A minibinder against bacterial RepB, substitution by substitution

The starting design was a 63-residue minibinder that set its first helix and part of its sheet against the bacterial RepB protein. Nothing was measured at the bench: all structures and outcomes here were computed predictions.

RepB target: MTENKNQKGRDWSFILYPESAPKNWREILDETHMRWVESPLHDKDVNPDGEKKKPHWHILLTADGPITYQAVKKIIEPLNAPIPQKVGSARGLVRYFIHMDNPEKYQYSIDEIVGHSGADVGSYFELTATNRLTVMKDMVQYIYDNDVMNYADFLITCIEKSDDWFSVAINNNTLAINKMIDGVWQLKHKDK

Starting binder: MKRITEDELLDLIDPDGDWTHLSREGNTKRWRYESPDGSIIVYYVTDVDDGDDLEIWLEDANQ

Predicted starting complex, target first:
Amino acid sequence: MTENKNQKGRDWSFILYPESAPKNWREILDETHMRWVESPLHDKDVNPDGEKKKPHWHILLTADGPITYQAVKKIIEPLNAPIPQKVGSARGLVRYFIHMDNPEKYQYSIDEIVGHSGADVGSYFELTATNRLTVMKDMVQYIYDNDVMNYADFLITCIEKSDDWFSVAINNNTLAINKMIDGVWQLKHKDK
Amino acid sequence: MKRITEDELLDLIDPDGDWTHLSREGNTKRWRYESPDGSIIVYYVTDVDDGDDLEIWLEDANQ
């Protein structure tokens, strides 16, 4: 069994607390010369029991090549951070920085995410082919279940639902969506 | 309390968990981890100059 502490990876995460991090923590991270991504300050989070969480940042730290857990611990020690964790999905983590896929939690803005030392934040929010298919299936089900009969009304719904829905609705899929909407309308008015 | 390994700690912690910095006494630094639902509490004690010099204690949840 491979021990977790001997794992190597390029992407690592950790939490910083304003109450314990040094005031120059961003300079310390910049001096590592590694790419890193800073979340919004999470000062509005709550635990499941409703208790307020302490203010904190989530950090993604990315190495040019795989590094070990022990190497990362040494790198972040000057930050006075808790232990780091290996990241399985950097995309998933950066989307979590604003709770994008966790609608039950407080929603932070994408504009508050900061990329440092050349980190490309925008790439983590682009739709994948698999995500696009899932979104499209959900949209079709919504149109059927809610008797959506007007594309313009559906676009307003997409704006309110998510940027993913709106993106799918206005790109390359307009014909299929309009045909589904027309189909629902025809079913409701087939005696005409 | 039960002493656990660092690998066991890494398998237990939740990214949404809370860490509290308890103290720094000389080179010894102490953290307390609490899971989001409060069911898992861990004390993490380490040397600031040598992170391999550590003790990790899991609180017994049987009450």

From the binder's helix, Glu6 engaged RepB Tyr69 and Lys73, while Leu9 and Leu10 covered RepB Ile83. In the following loop, Asp16 reached target Lys53, Tyr96 and Lys105. Trp19, on the first strand, hydrogen-bonded through its backbone to target Tyr17 and Lys54 and lay against Tyr17, Pro82 and Ile83. On the second strand, Lys29 paired with target Glu77, and Trp31 rested on the target loop from Asn80 to Pro82.

In the first trial, the binder bearing Asp7Asn + Leu9Arg was predicted to bind far less strongly than the starting design. Asp7 had hydrogen-bonded to the backbone of RepB Asn4 and Lys5, and Leu9 had sat against RepB Ile83. The variant could not be placed reliably. A charge beside that isoleucine or weaker backbone bonding could each have been responsible.

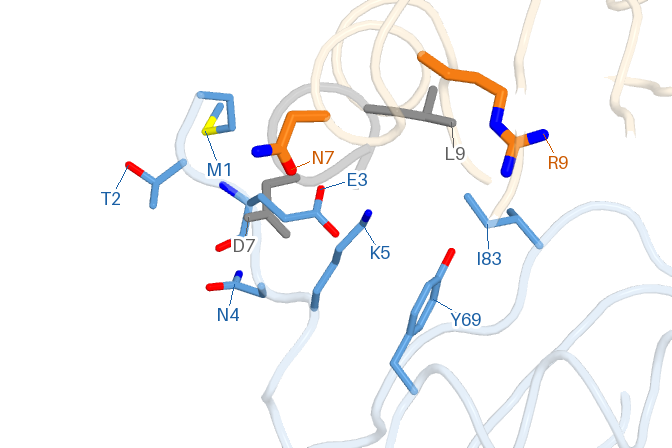
Asp7Asn + Leu9Arg near RepB Asn4, Lys5, Tyr69 and Ile83, with old side chains gray, new ones orange and target residues blue. Here and below, any dashes link polar atoms that lie close in one sampled model; a bond that most other predictions lack is treated as absent in the text.

In terms of predicted binding, Tyr44His + Leu54Arg was a step backward from the starting design. Tyr44 had leaned on target Ile83, which the smaller histidine only grazed. Leu54 had brushed target Lys73, and the arginine found no lasting partner. A new salt bridge from binder Asp53 to Lys73 did not compensate, perhaps because Ile83 was less well covered.

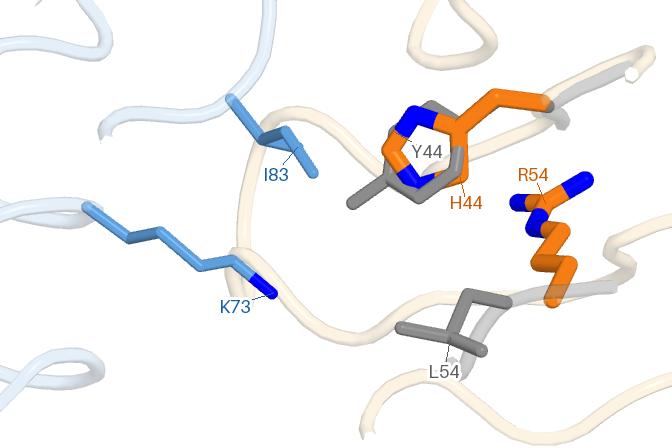
Tyr44His + Leu54Arg with RepB Lys73 and Ile83.

Benchmarked against the starting design, Glu6Ile + Lys29Ala ranked far lower for modelled binding. Ile6 lay against RepB Asn4, Tyr69 and Ile83 but gave up the glutamate's hydrogen bond to Tyr69 and salt bridge to Lys73. Ala29 lost the lysine's links to target Glu77 and Asn80. Nonpolar contact apparently could not replace these polar pairings, though the cost could not be divided between the substitutions.

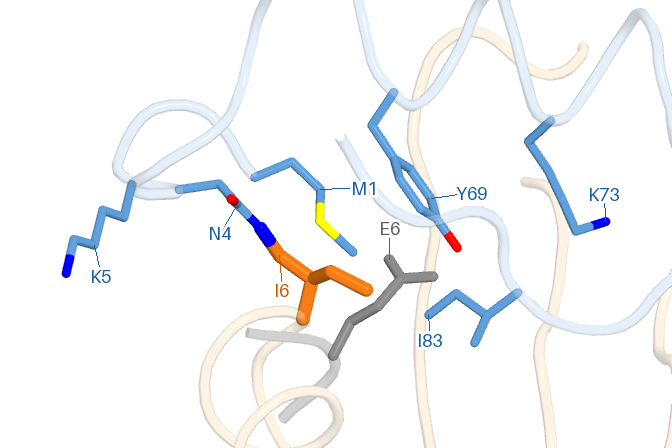
Glu6Ile among RepB Asn4, Tyr69, Lys73 and Ile83.

With His21Phe alone, the binder was expected to hold RepB much less strongly than the starting design did. His21 had rested on target Ser20, and the variant had no dependable placement. Phenylalanine is larger and lacks the polar ring nitrogens, but that modest contact did not explain so large a loss.

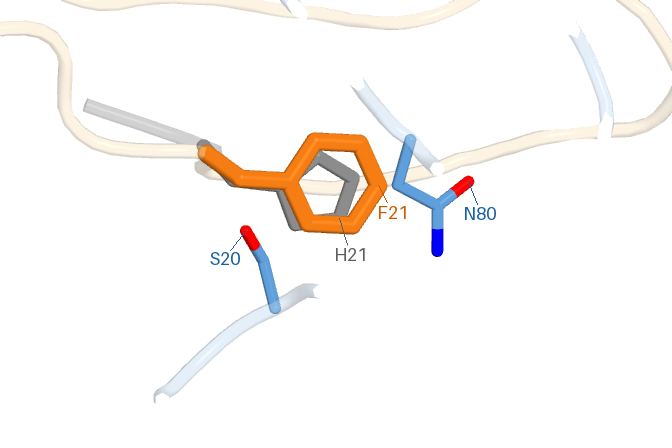
His21Phe beside RepB Ser20 and Asn80.

For computed binding, Trp19Gln + Val48Glu was a long step back from the starting design. No trustworthy arrangement of the complex emerged. Glutamine removed the broad ring that had covered target Tyr17, Pro82 and Ile83, while glutamate put an acid where valine had touched target Glu77. Lost packing and charge repulsion were both plausible causes.

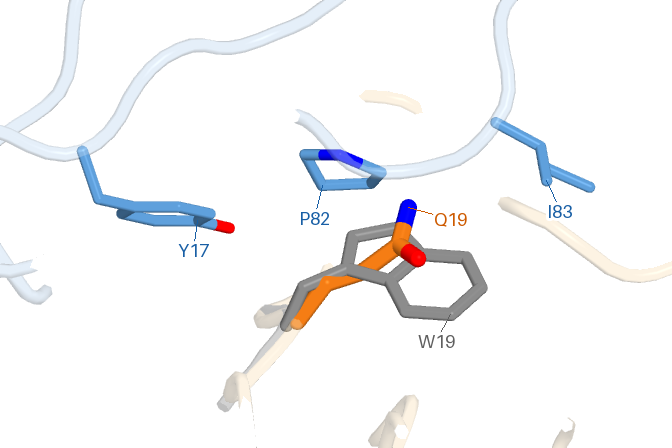
Trp19Gln with RepB Tyr17, Pro82 and Ile83.

Set against the starting design, Asp18Glu + Gly51Asp + Asp52Glu ranked higher for predicted binding. Asp18 had bonded to RepB Asn47 and Lys53; the longer Glu18 instead lay along Lys54 and hydrogen-bonded to its backbone, while binder Asp16 picked up a salt bridge to Lys53. Asp51 skimmed target Gln70 and Lys73, where glycine had made no regular contact, and position 52 remained unengaged. All three substitutions were carried forward as the current lead.

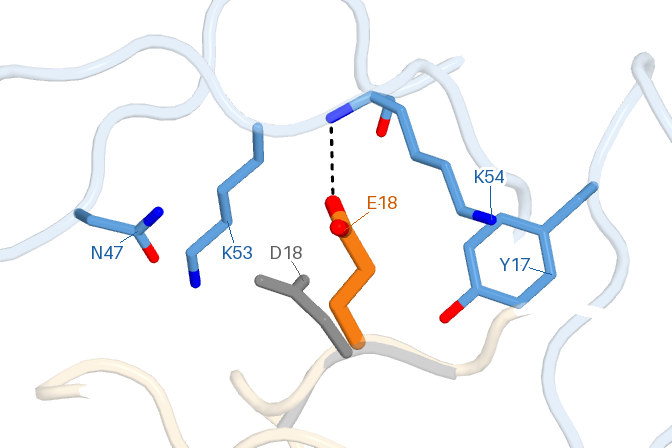
Asp18Glu among RepB Tyr17, Asn47, Lys53 and Lys54.

Carrying Trp19Tyr + His21Phe, the binder was predicted to bind far more weakly than the current lead. Its position on RepB was too uncertain to read new contacts. Tyrosine may have covered target Tyr17, Pro82 and Ile83 less fully than tryptophan, but His21Phe had already been costly by itself, so the tyrosine could not be singled out.

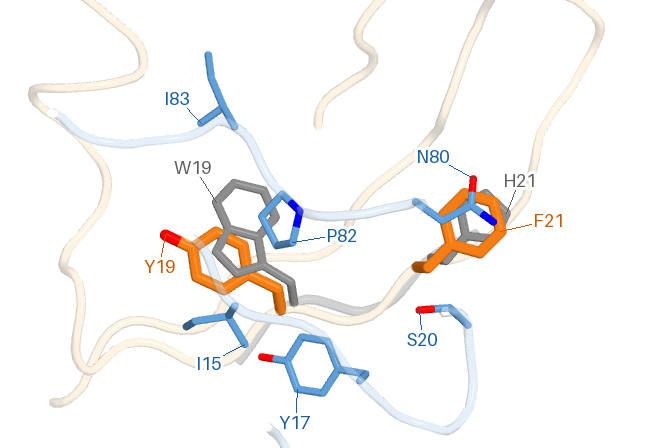
Trp19Tyr + His21Phe near RepB Tyr17, Ser20, Asn80, Pro82 and Ile83.

In modelled binding, the reversion Glu18Asp was a step down from the current lead. The aspartate left target Lys54 and returned to Asn47 and Lys53, and binder Asp16 lost its salt bridge to Lys53. Since Asp51 and Glu52 stayed, this trial isolated a benefit of Glu18, probably the extra methylene that let it reach the Lys54 backbone.

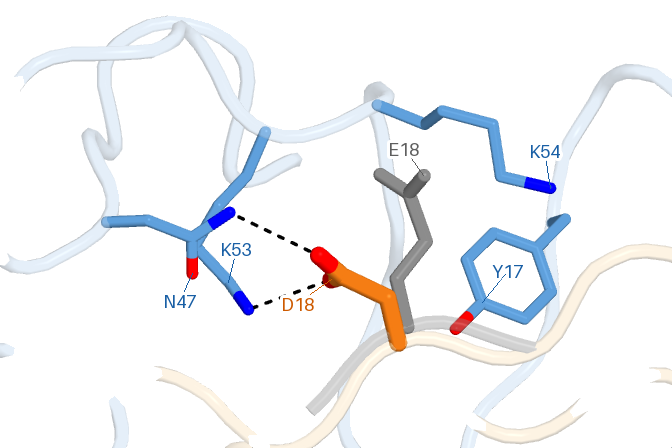
Glu18Asp with RepB Tyr17, Asn47, Lys53 and Lys54.

Compared with the current lead, Pro15Ile ranked higher for computed binding. The binder's loop proline had made only glancing contact with RepB Ile15, His58 and Tyr96, whereas isoleucine settled against His58 and Tyr96. A branched hydrocarbon likely fitted those rings better, although freeing the backbone from proline may also have helped. The substitution was kept.

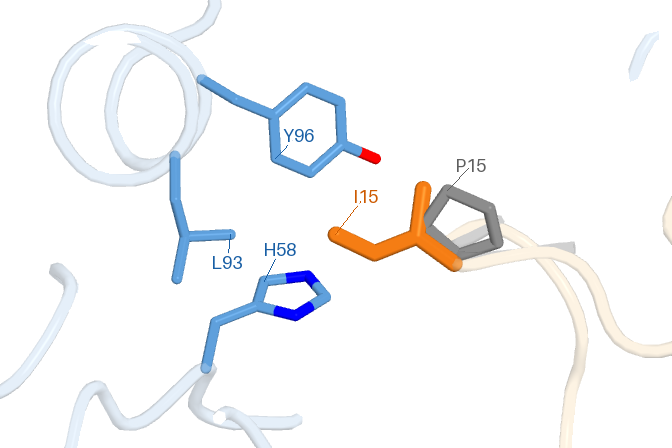
Pro15Ile beside RepB His58, Leu93 and Tyr96.

Bearing His21Phe + Asp51Val, the binder was predicted to bind more strongly than the current lead. Phe21 rested against target Ser20 and Asn80, which histidine had only brushed in this background. Val51 traded the aspartate's salt bridge with target Lys73 for packing along Gln70, Lys73 and Lys74, plus a hydrogen bond from its own backbone to Lys73. The hydrocarbon stems of those polar side chains plausibly suited valine. Given its earlier showing, Phe21 seemed to depend on its surroundings, and whether it helped or was merely tolerated remained open. Both substitutions joined the current lead.

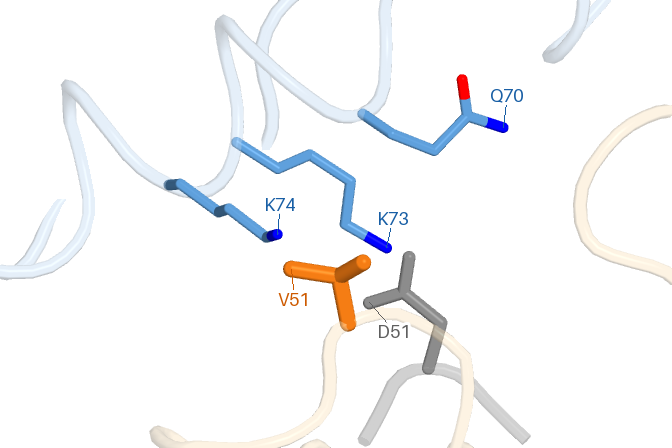
Asp51Val with RepB Gln70, Lys73 and Lys74.

As for expected binding, Asp16Leu + Glu52Pro fell far behind the current lead. Asp16 had formed salt bridges with RepB Lys53 and Lys105 and hydrogen bonds with Lys53 and Tyr96; leucine merely leaned on Tyr96. Pro52 lost faint contacts with target Lys5 and Gln70. Removing an acid from between lysines seemed the likelier cause, though proline could also have distorted its loop.

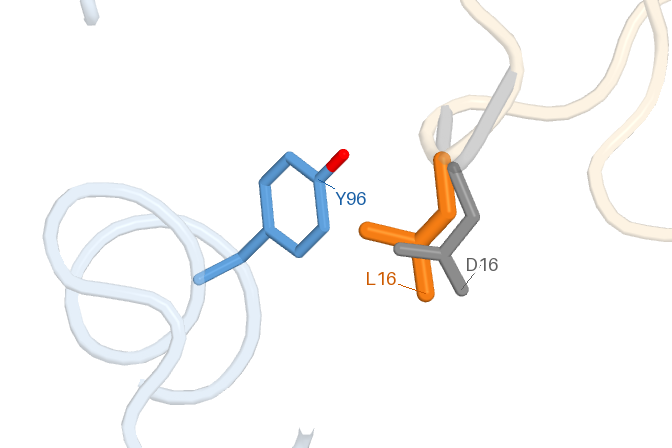
Asp16Leu near RepB Tyr96, with the old binder laid onto the new pose.

Benchmarked against the current lead, Glu6Asp + Glu18Lys + Tyr44Phe ranked far lower for predicted binding. Without a reliable placement, the causes could only be inferred. Asp6 may have been too short for target Tyr69 and Lys73, and Lys18 brought positive charge to a position facing target Lys54. Phe44 retained the ring that had met target Ile83 but lacked its hydroxyl.

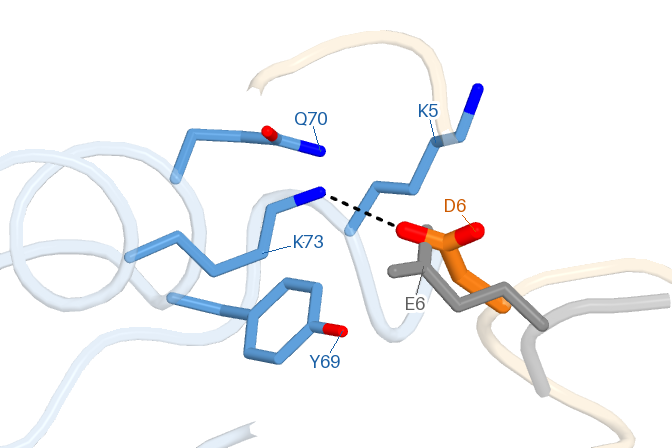
Glu6Asp among RepB Lys5, Tyr69, Gln70 and Lys73.

With Ile13Val + Ile15Thr, the binder was modelled as binding less strongly than the current lead. Val13 kept contact with RepB Ile83 but no longer reached Gln85. Thr15 hydrogen-bonded to Gln85 instead of lying against His58 and Tyr96. Both side chains had shrunk, and the new bond apparently did not repay the lost packing.

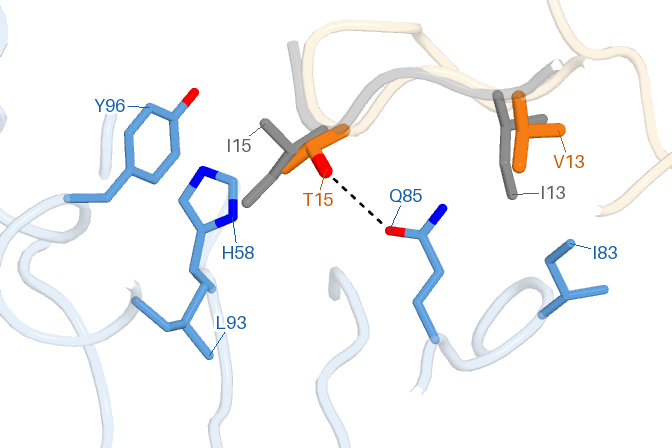
Ile13Val + Ile15Thr with RepB His58, Ile83, Gln85 and Tyr96.

In terms of computed binding, Trp19Phe was a large step backward from the current lead. Phenylalanine preserved the backbone hydrogen bonds to target Tyr17 and Lys54 and still met Tyr17 and Pro82, but it missed Ile83. Binder Glu6 also lost its hydrogen bond to target Tyr69. This lone substitution suggested that the site needed the full span of the indole.

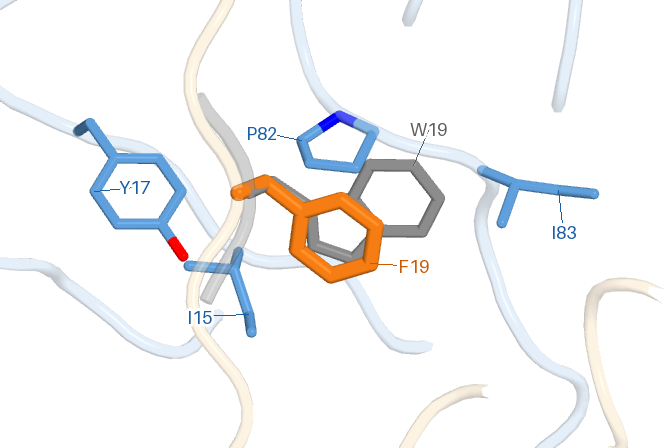
Trp19Phe beside RepB Ile15, Tyr17, Pro82 and Ile83.

Against the current lead, Ile15Phe + Pro36His ranked far lower for predicted binding. Phe15 kept target Tyr96 but exchanged His58 for Ser13, Gln85 and Leu93. His36 retained proline's contact with target Pro48 and added Asn47 and Lys53. Meanwhile, binder Leu10 came away from target Glu3 and Ile83. The bulkier residues may have shifted the fit at the helix's expense, but neither was tested alone.

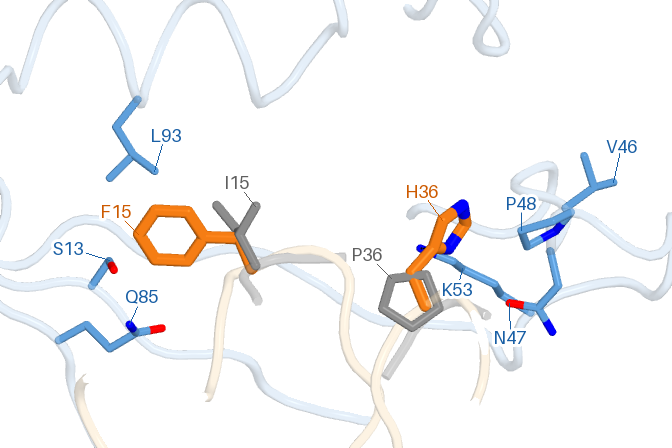
Ile15Phe + Pro36His near RepB Ser13, Asn47, Pro48, Lys53, Gln85 and Leu93.

The best design overall differed from the start by Pro15Ile + Asp18Glu + His21Phe + Gly51Val + Asp52Glu. It ranked far above the starting design for predicted binding, and its interface was modelled with confidence.

Final binder: MKRITEDELLDLIDIDGEWTFLSREGNTKRWRYESPDGSIIVYYVTDVDDVEDLEIWLEDANQ

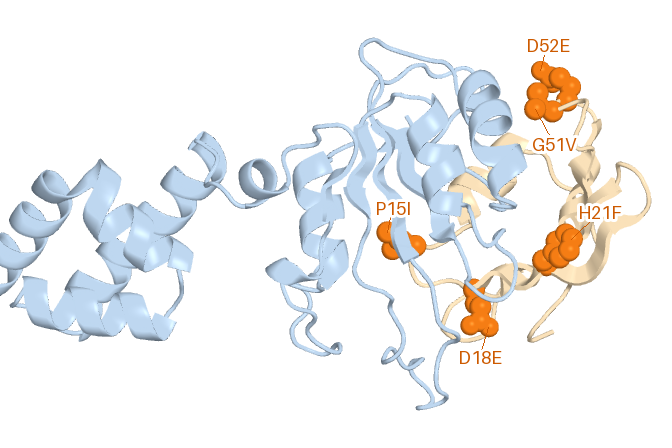
The final complex, with RepB pale blue, the binder pale orange and side chains that differ from the start as orange spheres.

The predictions favored a binder that surrounded RepB Pro82 and Ile83 with nonpolar and aromatic side chains: Leu9, Leu10, Ile13, Trp31, Tyr44 and, on the clearest evidence, Trp19. Around that center they favored acids facing the target's lysines, with Glu6 at Lys73, Asp16 between Lys53 and Lys105, and Glu18 long enough to reach the Lys54 backbone, while binder Lys29 answered target Glu77. Of these charged residues, only Glu18 was tested alone. Binder position 15 preferred a medium, branched hydrophobe against target His58 and Tyr96, and Val51 with Phe21 was favored as a pair.

The same predictions argued against shrinking Trp19, shortening Glu18 or introducing Phe21 alone into the starting design. Less directly, they discouraged replacing the charges at binder positions 6, 16 and 29 with hydrocarbons, putting charge beside RepB Ile83 or opposite a like charge, and adding loop bulk that gained local contacts while loosening the helix.